Substitutions in a minibinder against a flavin reductase like protein

The starting design was a 70-residue minibinder that rested its first helix and the preceding loop against a flavin reductase like domain-containing protein from Actinomycetes. All structures and binding effects described here were predicted, and none was measured.

Target sequence: MTIHTDHPFVPAEGDKDAFRRLRGRLPAPATVVATGEGRARVGLTVSSIVLVDGREPAVTLFVDPDSDLGEALEPGVRAAVSVLQAGDDWLAEVFAGLAPAPGGMFTVGTWLDSAWGPRLQDRSWCGFAVDEVREVGWSHQVTGTVGEVGVVAASGVAHARGRFHDLG

Starting binder sequence: SAGTLPGMPFLINSPADVARWSHDDLRKFIRWILRKNGRAREAREIADELKRMSMDELREKIVYLLDLFQ

In silico complex, binder last:
Amino acid sequence: MTIHTDHPFVPAEGDKDAFRRLRGRLPAPATVVATGEGRARVGLTVSSIVLVDGREPAVTLFVDPDSDLGEALEPGVRAAVSVLQAGDDWLAEVFAGLAPAPGGMFTVGTWLDSAWGPRLQDRSWCGFAVDEVREVGWSHQVTGTVGEVGVVAASGVAHARGRFHDLG
Amino acid sequence: SAGTLPGMPFLINSPADVARWSHDDLRKFIRWILRKNGRAREAREIADELKRMSMDELREKIVYLLDLFQ
């Protein structure tokens, strides 16, 4: 899920509209990426994310550089990825900036502190440290090394065509 | 009047139920309601108008839309 609903609108030509429709048709993971502590916590729903196996497991993700998360994810920063599951639609929309969160976004969901940042209770997750940030199109590509992993058995969810789909 | 929509984690029956919401939260919610009810184009087009509405107008619009779509 790549959401930029809070940024200045640039009217789309027909070609830009077709590309956005194509992106929406690619099933994508649904995660929340978060960092920081206490009142300095920031988080964003991220669907442009890949977990990469290797001698050291890695993550790469794409984030709006103007978002609070995008500004926070710099080399050396620790962050946590929480994998969303069935029933997380409201939480996903809050952290995408599409739904309200009176009292703050971290009042939505059950959040635990970790050495890597805020993570959702009872969700598969990983902690990573940012290694590199690169500009790609209008996004920042953030790549990091995974340092901790937790896995739970739960029905997954994917994002496609503006909707969440349970993966049974 | 108003109540809930699918996926909504709270109950809203009157403007008082959203009295403490910020202007930003009220606007986000109006657009959320429109999107969930098949009016995504309207949700995009109304964004600037919503920024110019008062807190009371936004609260009344929320209640109106929830009643409309239930």
């Amino acid at each position: 899920m790549t959401i930029h609903t809070d940024h200045p609108f640039v009217p789309a030509e027909g070609d830009k509209d077709a590309f956005r429709r194509l992106r929406g048709r690619l099933p994508a993971p649904a995660t929340v990426v978060a960092t920081g502590e206490g009142r300095a916590r920031v988080g964003l729903t991220v669907s442009s994310i890949v977990l990469v196996d290797g001698r050291e497991p890695a993550v790469t993700l794409f984030v709006d550089p103007d978002s609070d998360l995008g500004e926070a994810l710099e080399p050396g920063v620790r962050a946590a990825v929480s994998v969303l599951q069935a029933g997380d639609d409201w939480l996903a929309e809050v952290f995408a900036g599409l739904a309200p969160a009176p009292g703050g976004m971290f009042t939505v969901g059950t959040w635990l502190d970790s050495a890597w940042g805020p993570r959702l209770q009872d969700r598969s997750w990983c902690g990573f440290a940012v290694d590199e940030v690169r500009e790609v199109g209008w996004s920042h590509q953030v790549t990091g090394t995974v340092g901790e992993v937790g896995v739970v058995a739960a029905s997954g969810v994917a994002h496609a065509r503006g909707r969440f789909h349970d993966l049974g | 009047s108003a109540g809930t929509l699918p996926g909504m984690p709270f109950l809203i029956n009157s403007p008082a139920d959203v009295a403490r919401w910020s202007h930003d939260d009220l606007r986000k919610f109006i657009r959320w309601i429109l999107r969930k009810n098949g009016r995504a184009r309207e949700a995009r087009e109304i964004a600037d108008e919503l920024k110019r509405m008062s807190m009371d107008e936004l609260r009344e619009k929320i209640v109106y839309l929830l009643d409309l779509f239930q």

The site on the target consisted of two helical residues, W90 and E93, and a loop running through G97, L98, A99, P100, A101 and P102. Binder residues P9, F10, F29 and W32 gathered around target W90, while binder W21, D25, K28 and F29 lay against target P100. Polar contacts accompanied this packing. Binder D25 and R35 hydrogen-bonded to the target backbone at A101 and L98 respectively, and target E93 formed a hydrogen bond with binder W32 and a salt bridge with binder K36. This design served as the first lead.

1. The first substitution, G7→A, added a methyl group to a binder loop residue that only grazed target W90. With G7→A, the modelled complex seemed about as tightly bound as before, and glycine was retained. The alanine made no lasting contact with the target, although binder F10 now reached target P100. Position 7 was probably too peripheral for so small a change to matter.

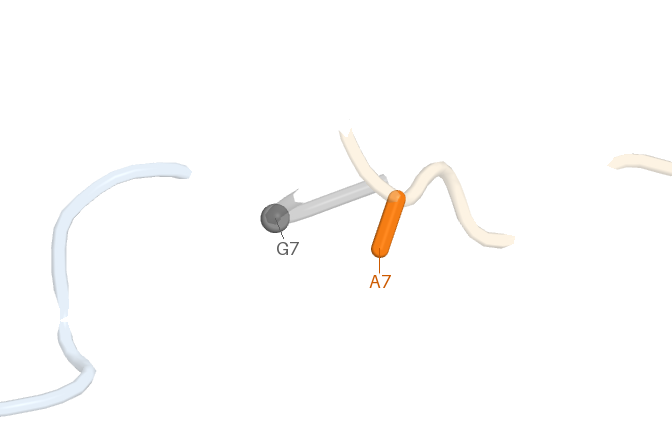
The binder's G7→A substitution, with the old residue in gray and the new in orange; target residues, blue in close-ups, were too distant to be drawn. Each close-up shows one of several predicted models, with close polar atoms joined by dashes; the text goes by what most predictions agree on, which may be fewer bonds.

2. D25→A and K28→E were made together in the binder's first helix. D25 had touched target P100 and P102 and bonded to the A101 backbone, while K28 had lain along target A99 and P100. When assessed, this binder was predicted to underperform the current lead by a wide margin. It could not be placed reliably on the target, so its contacts were unknown. The loss of the aspartate, the charge reversal or both could have been responsible.

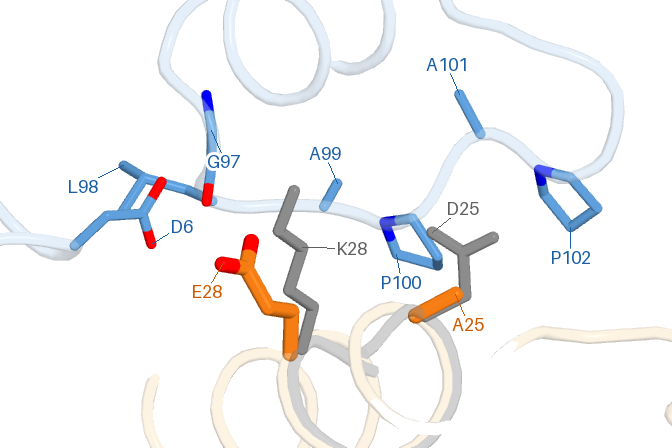
D25→A and K28→E, with the variant overlaid on the earlier design's pose, beside target D6 and G97 to P102.

3. F10→Y added a hydroxyl to the binder loop ring that rested on target W90. If tested, the variant was expected to come out ahead, and it became the current lead. The tyrosine kept the contact with target W90, and binder M8 now joined it there. The gain may have come from a small resettling of the loop, since no hydrogen bond from the hydroxyl to the target appeared.

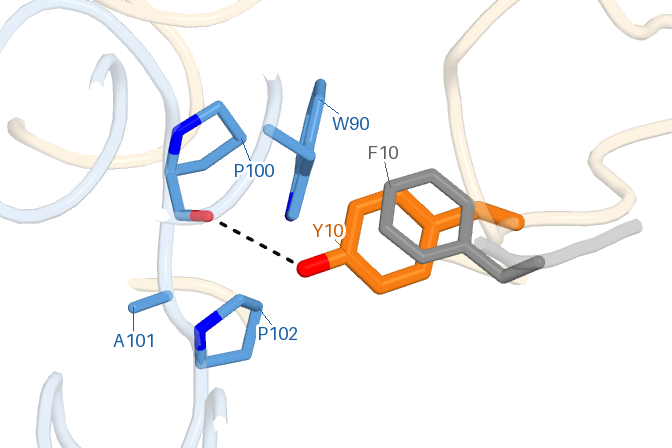
F10→Y in the binder, with target W90, P100, A101 and P102.

4. Y10→V exchanged that same ring, still on target W90, for a short branched side chain. The variant was predicted to bind far less tightly than the current lead. Valine made no stable target contact. Binder D25 also lost its hydrogen bond to target A101, and binder K28 a contact with target G97, although binder W32 gained packing against target E93. Valine was probably too short to stand in for the ring, and the disturbance seemed to spread across the interface.

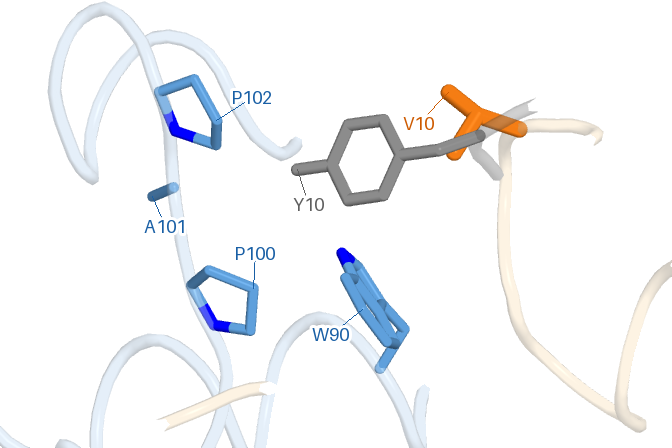
Y10→V in the binder, near target W90 and P100 to P102.

5. K28→R kept the positive charge of a binder lysine that, in the current lead, lay against target G97 and A99. The computed grip on the target loosened, so lysine stayed. Arginine touched target A99 alone. Its broad, polar guanidinium group may have fitted poorly against a stretch of loop that offered no acidic side chain as a partner.

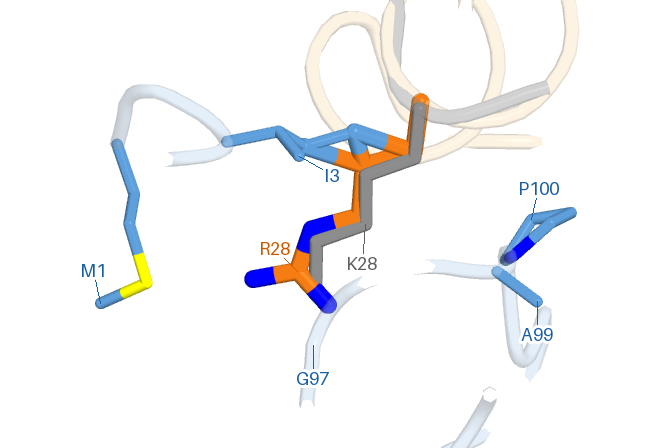
K28→R in the binder, with target M1, I3, G97, A99 and P100.

6. L11→T placed a smaller, more polar residue at a binder loop position that had no consistent contact with the target. With L11→T, the modelled complex seemed more tightly bound, and T11 joined Y10 in the current lead. Threonine did not engage the target either, so the contacts did not explain the gain. An effect on the shape of the loop carrying binder P9 and Y10 was one possibility.

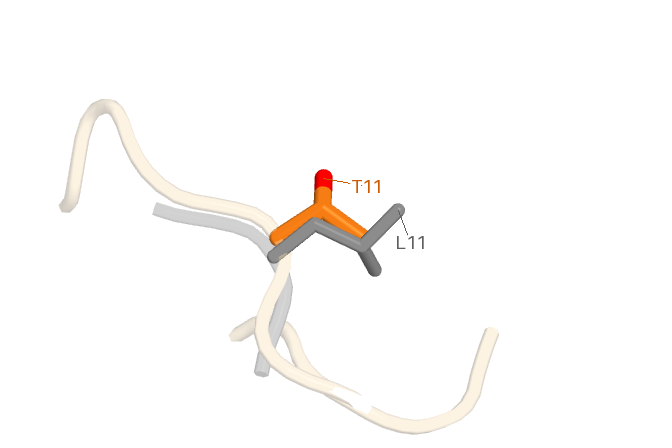
L11→T in the binder, with no target residue near enough to be drawn.

7. D25→L replaced the binder aspartate that sat against target P100 and P102 and hydrogen-bonded to the backbone of A101 between them. On assessment, the binder was predicted to fall far short of the current lead. No dependable bound arrangement emerged. Leucine has a similar branched shape but no side-chain group able to form a hydrogen bond, which suggested that the polar link helped to position the helix.

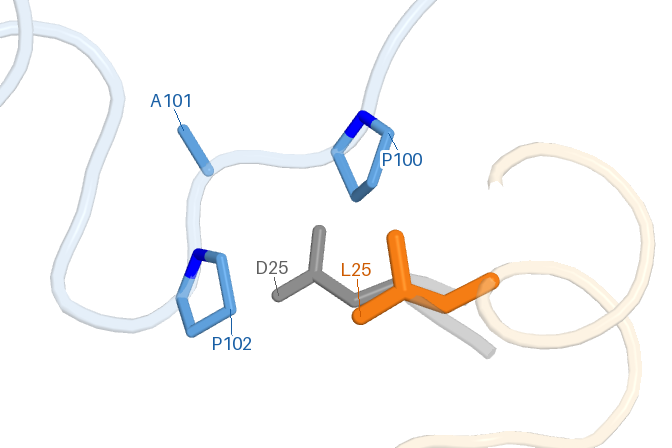
D25→L in the binder, beside target P100, A101 and P102.

8. W21→Y and K28→Y introduced two tyrosines into the binder. W21 had covered target P100 and P102, and K28 had rested on target A99 and P100. If tested, the pair was expected to finish far behind the current lead. The variant's placement was too uncertain for contacts to be read. A smaller ring at 21 might have covered the prolines less well, or a bulky ring at 28 might have crowded the target loop, but the two effects could not be separated.

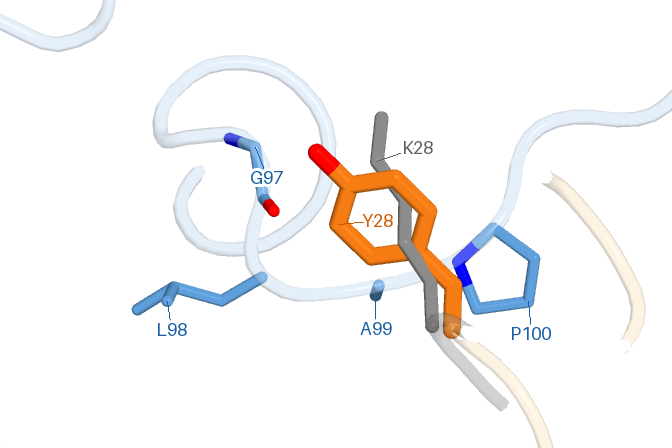
K28→Y, with the variant overlaid on the earlier design's pose, beside target G97, L98, A99 and P100.

9. G7→S and D25→P changed the binder glycine at the edge of target W90 and the aspartate that engaged target P100, A101 and P102. The variant was predicted to bind much less tightly than the current lead. Serine still only brushed target W90, while proline kept just the contact with target P102. Proline seemed the likelier cause, because it gave up the hydrogen bond and can distort a helix, but it was not tried alone.

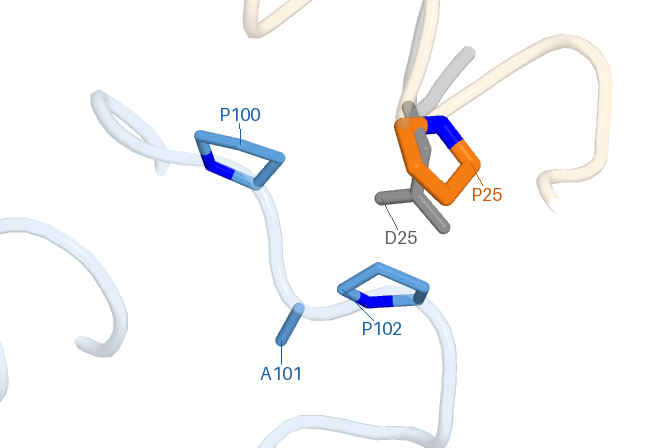
D25→P in the binder, with target P100, A101 and P102.

10. G7→K and Y10→W enlarged two binder loop residues, of which the glycine had skimmed target W90 and the tyrosine had pressed against it. The predicted grip of this variant loosened greatly. Lysine found no regular partner on the target, whereas tryptophan reached target W90, P100 and P102. The wider contact therefore did not account for the result. The larger ring or the loss of a flexible glycine may have strained the binder loop.

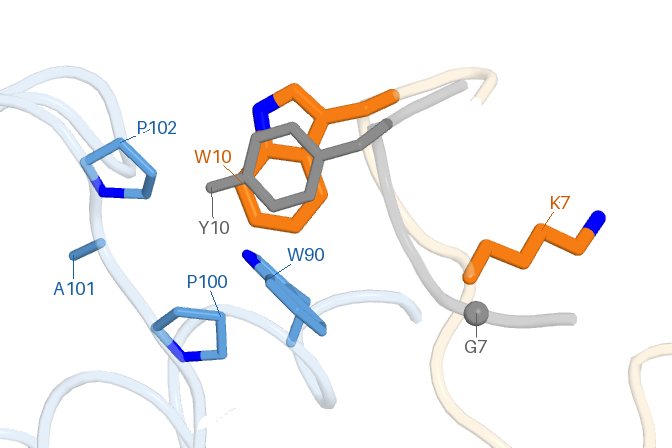
G7→K and Y10→W in the binder, with target W90 and P100 to P102.

11. K28→I removed the charge from the binder side chain lying along target A99 and P100. With K28→I, the complex seemed more tightly bound in the model, and the substitution was carried forward. Isoleucine kept both contacts and added one with target L98. A compact hydrocarbon side chain probably suited this nonpolar surface better than the long, charged lysine or arginine did.

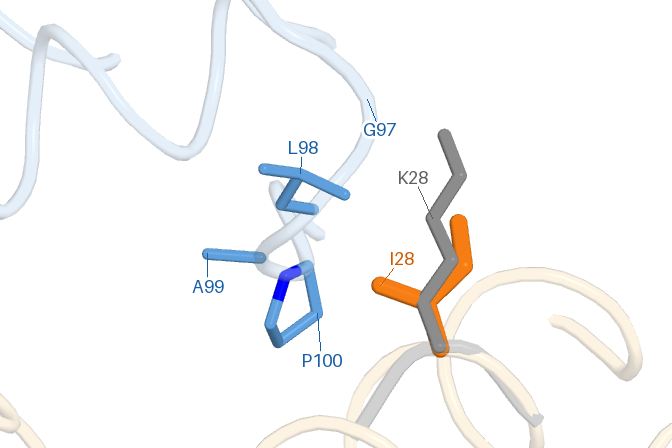
K28→I in the binder, beside target G97, L98, A99 and P100.

12. W32→I replaced the binder tryptophan that contacted target W90 and A99 and hydrogen-bonded to target E93. Once assessed, the binder was predicted to perform far worse than the current lead. The model gave no trustworthy placement on the target. Isoleucine lacks both the broad surface and the NH of an indole ring, so it presumably could not bridge the target's helix and loop in the same way.

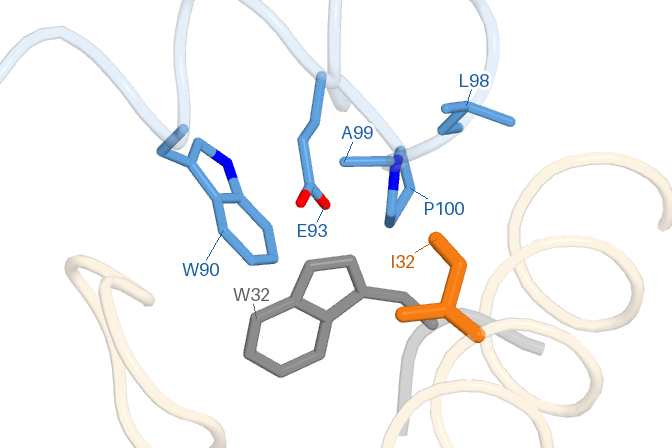
W32→I in the binder, with target W90, E93, L98, A99 and P100.

13. P9→I altered the binder loop proline that leaned on target W90. If tested, this variant was expected to trail the current lead by a long way. Isoleucine still touched target W90, so the contacts alone left the loss unexplained. Proline restricts the backbone, and it may have held the loop in a shape that presented binder Y10 to the target.

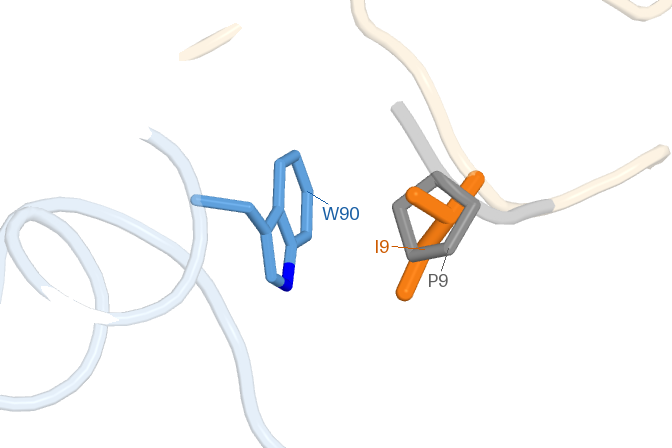
P9→I in the binder, next to target W90.

14. Y10→F took the hydroxyl off the binder ring on target W90, restoring the starting residue in a design that now carried T11 and I28. The variant was predicted to bind about as well as the current lead, and tyrosine was kept. Phenylalanine stayed on target W90, although binder M8 lost touch with that residue and binder D25 with target P102. Set beside step 3, this suggested that the ring mattered most and that the hydroxyl's benefit depended on the surrounding sequence.

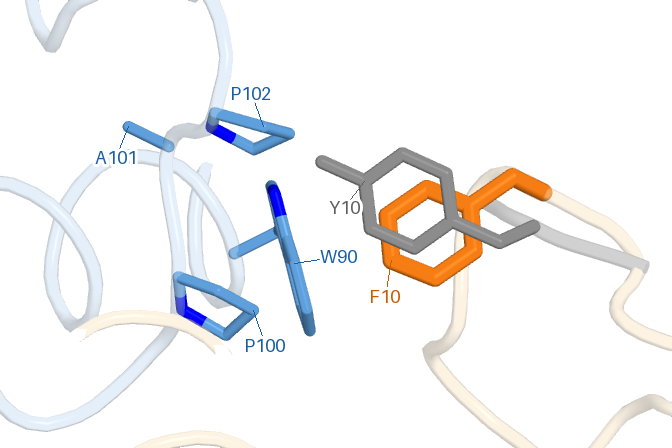
Y10→F in the binder, with target W90, P100, A101 and P102.

15. Y10→I put a branched aliphatic side chain in place of the binder tyrosine resting on target W90. The modelled grip on the target loosened, and the current lead stood. Isoleucine held no persistent target contact, and binder M8 came away from target W90. As with valine, nonpolar character alone seemed insufficient without the reach and flat face of a ring.

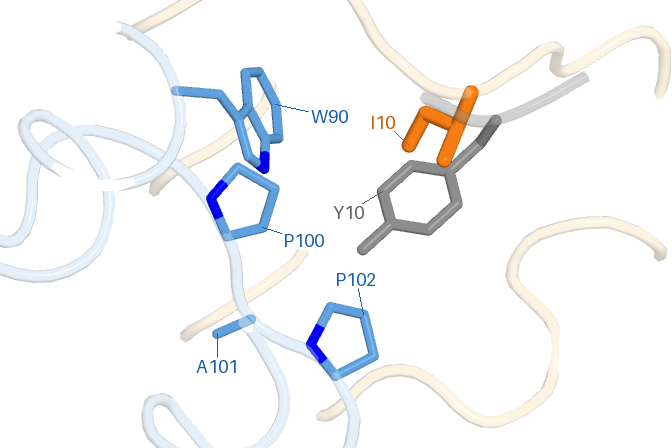
Y10→I in the binder, near target W90 and P100 to P102.

16. F29→L and R44→L were made together. In the current lead, F29 of the binder's first helix touched target P100, while R44 of its second helix had no sustained target contact. With both substitutions, the computed complex seemed more tightly bound, and both were kept. L29 remained against target P100, L44 stayed out of the interface, and binder Y10 gained a contact with target P102. The smaller residue at 29 may have given the tyrosine room to settle, but neither substitution could be credited separately.

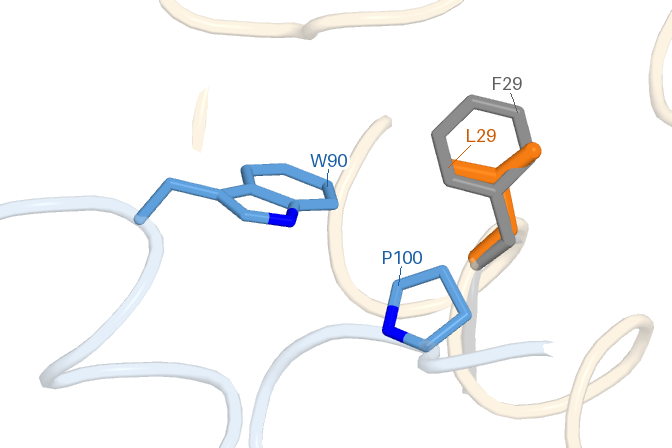
F29→L in the binder, with target W90 and P100.

The best design of the series came from step 16 and carried F10→Y, L11→T, K28→I, F29→L and R44→L. It was predicted to bind far better than the starting design, and its interface was modelled with confidence.

Final binder sequence: SAGTLPGMPYTINSPADVARWSHDDLRILIRWILRKNGRAREALEIADELKRMSMDELREKIVYLLDLFQ

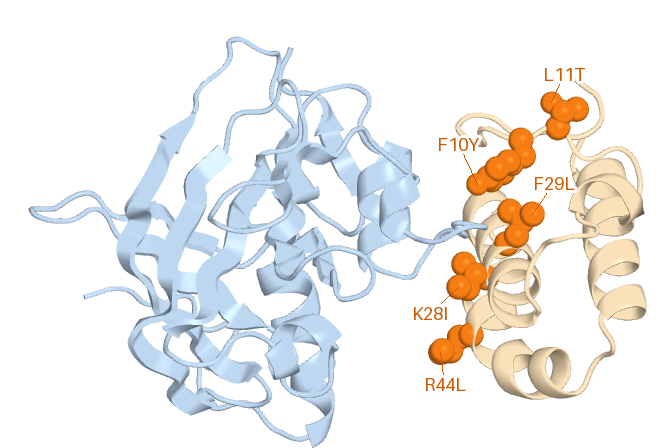
The whole final complex, with the target in pale blue, the binder in pale orange and the side chains that differ from the start as orange spheres.

Overall, the predictions favored a binder that enclosed target W90 and covered the target loop from L98 to P102 with mostly nonpolar side chains. Binder M8, P9, Y10 and W32 surrounded target W90, with proline preferred at 9 and a tyrosine or phenylalanine ring at 10. Along the target loop, the best design placed W21 over the two prolines and the compact aliphatic residues I28 and L29 against target P100. Away from direct contact, threonine was preferred to leucine at binder position 11.

The predictions also favored keeping the polar anchors, namely binder D25 on the backbone of target A101 and binder W32 on target E93. Binder R35 and K36 retained their links to target L98 and E93, though neither was varied. The changes to avoid were replacing D25, putting isoleucine at 9 or 32, using a branched aliphatic residue at 10, and placing arginine at 28. Tryptophan at 10, tyrosine at 21, glutamate or tyrosine at 28, and serine or lysine at 7 appeared only in pairs that were predicted to bind poorly, so the case against each was less certain.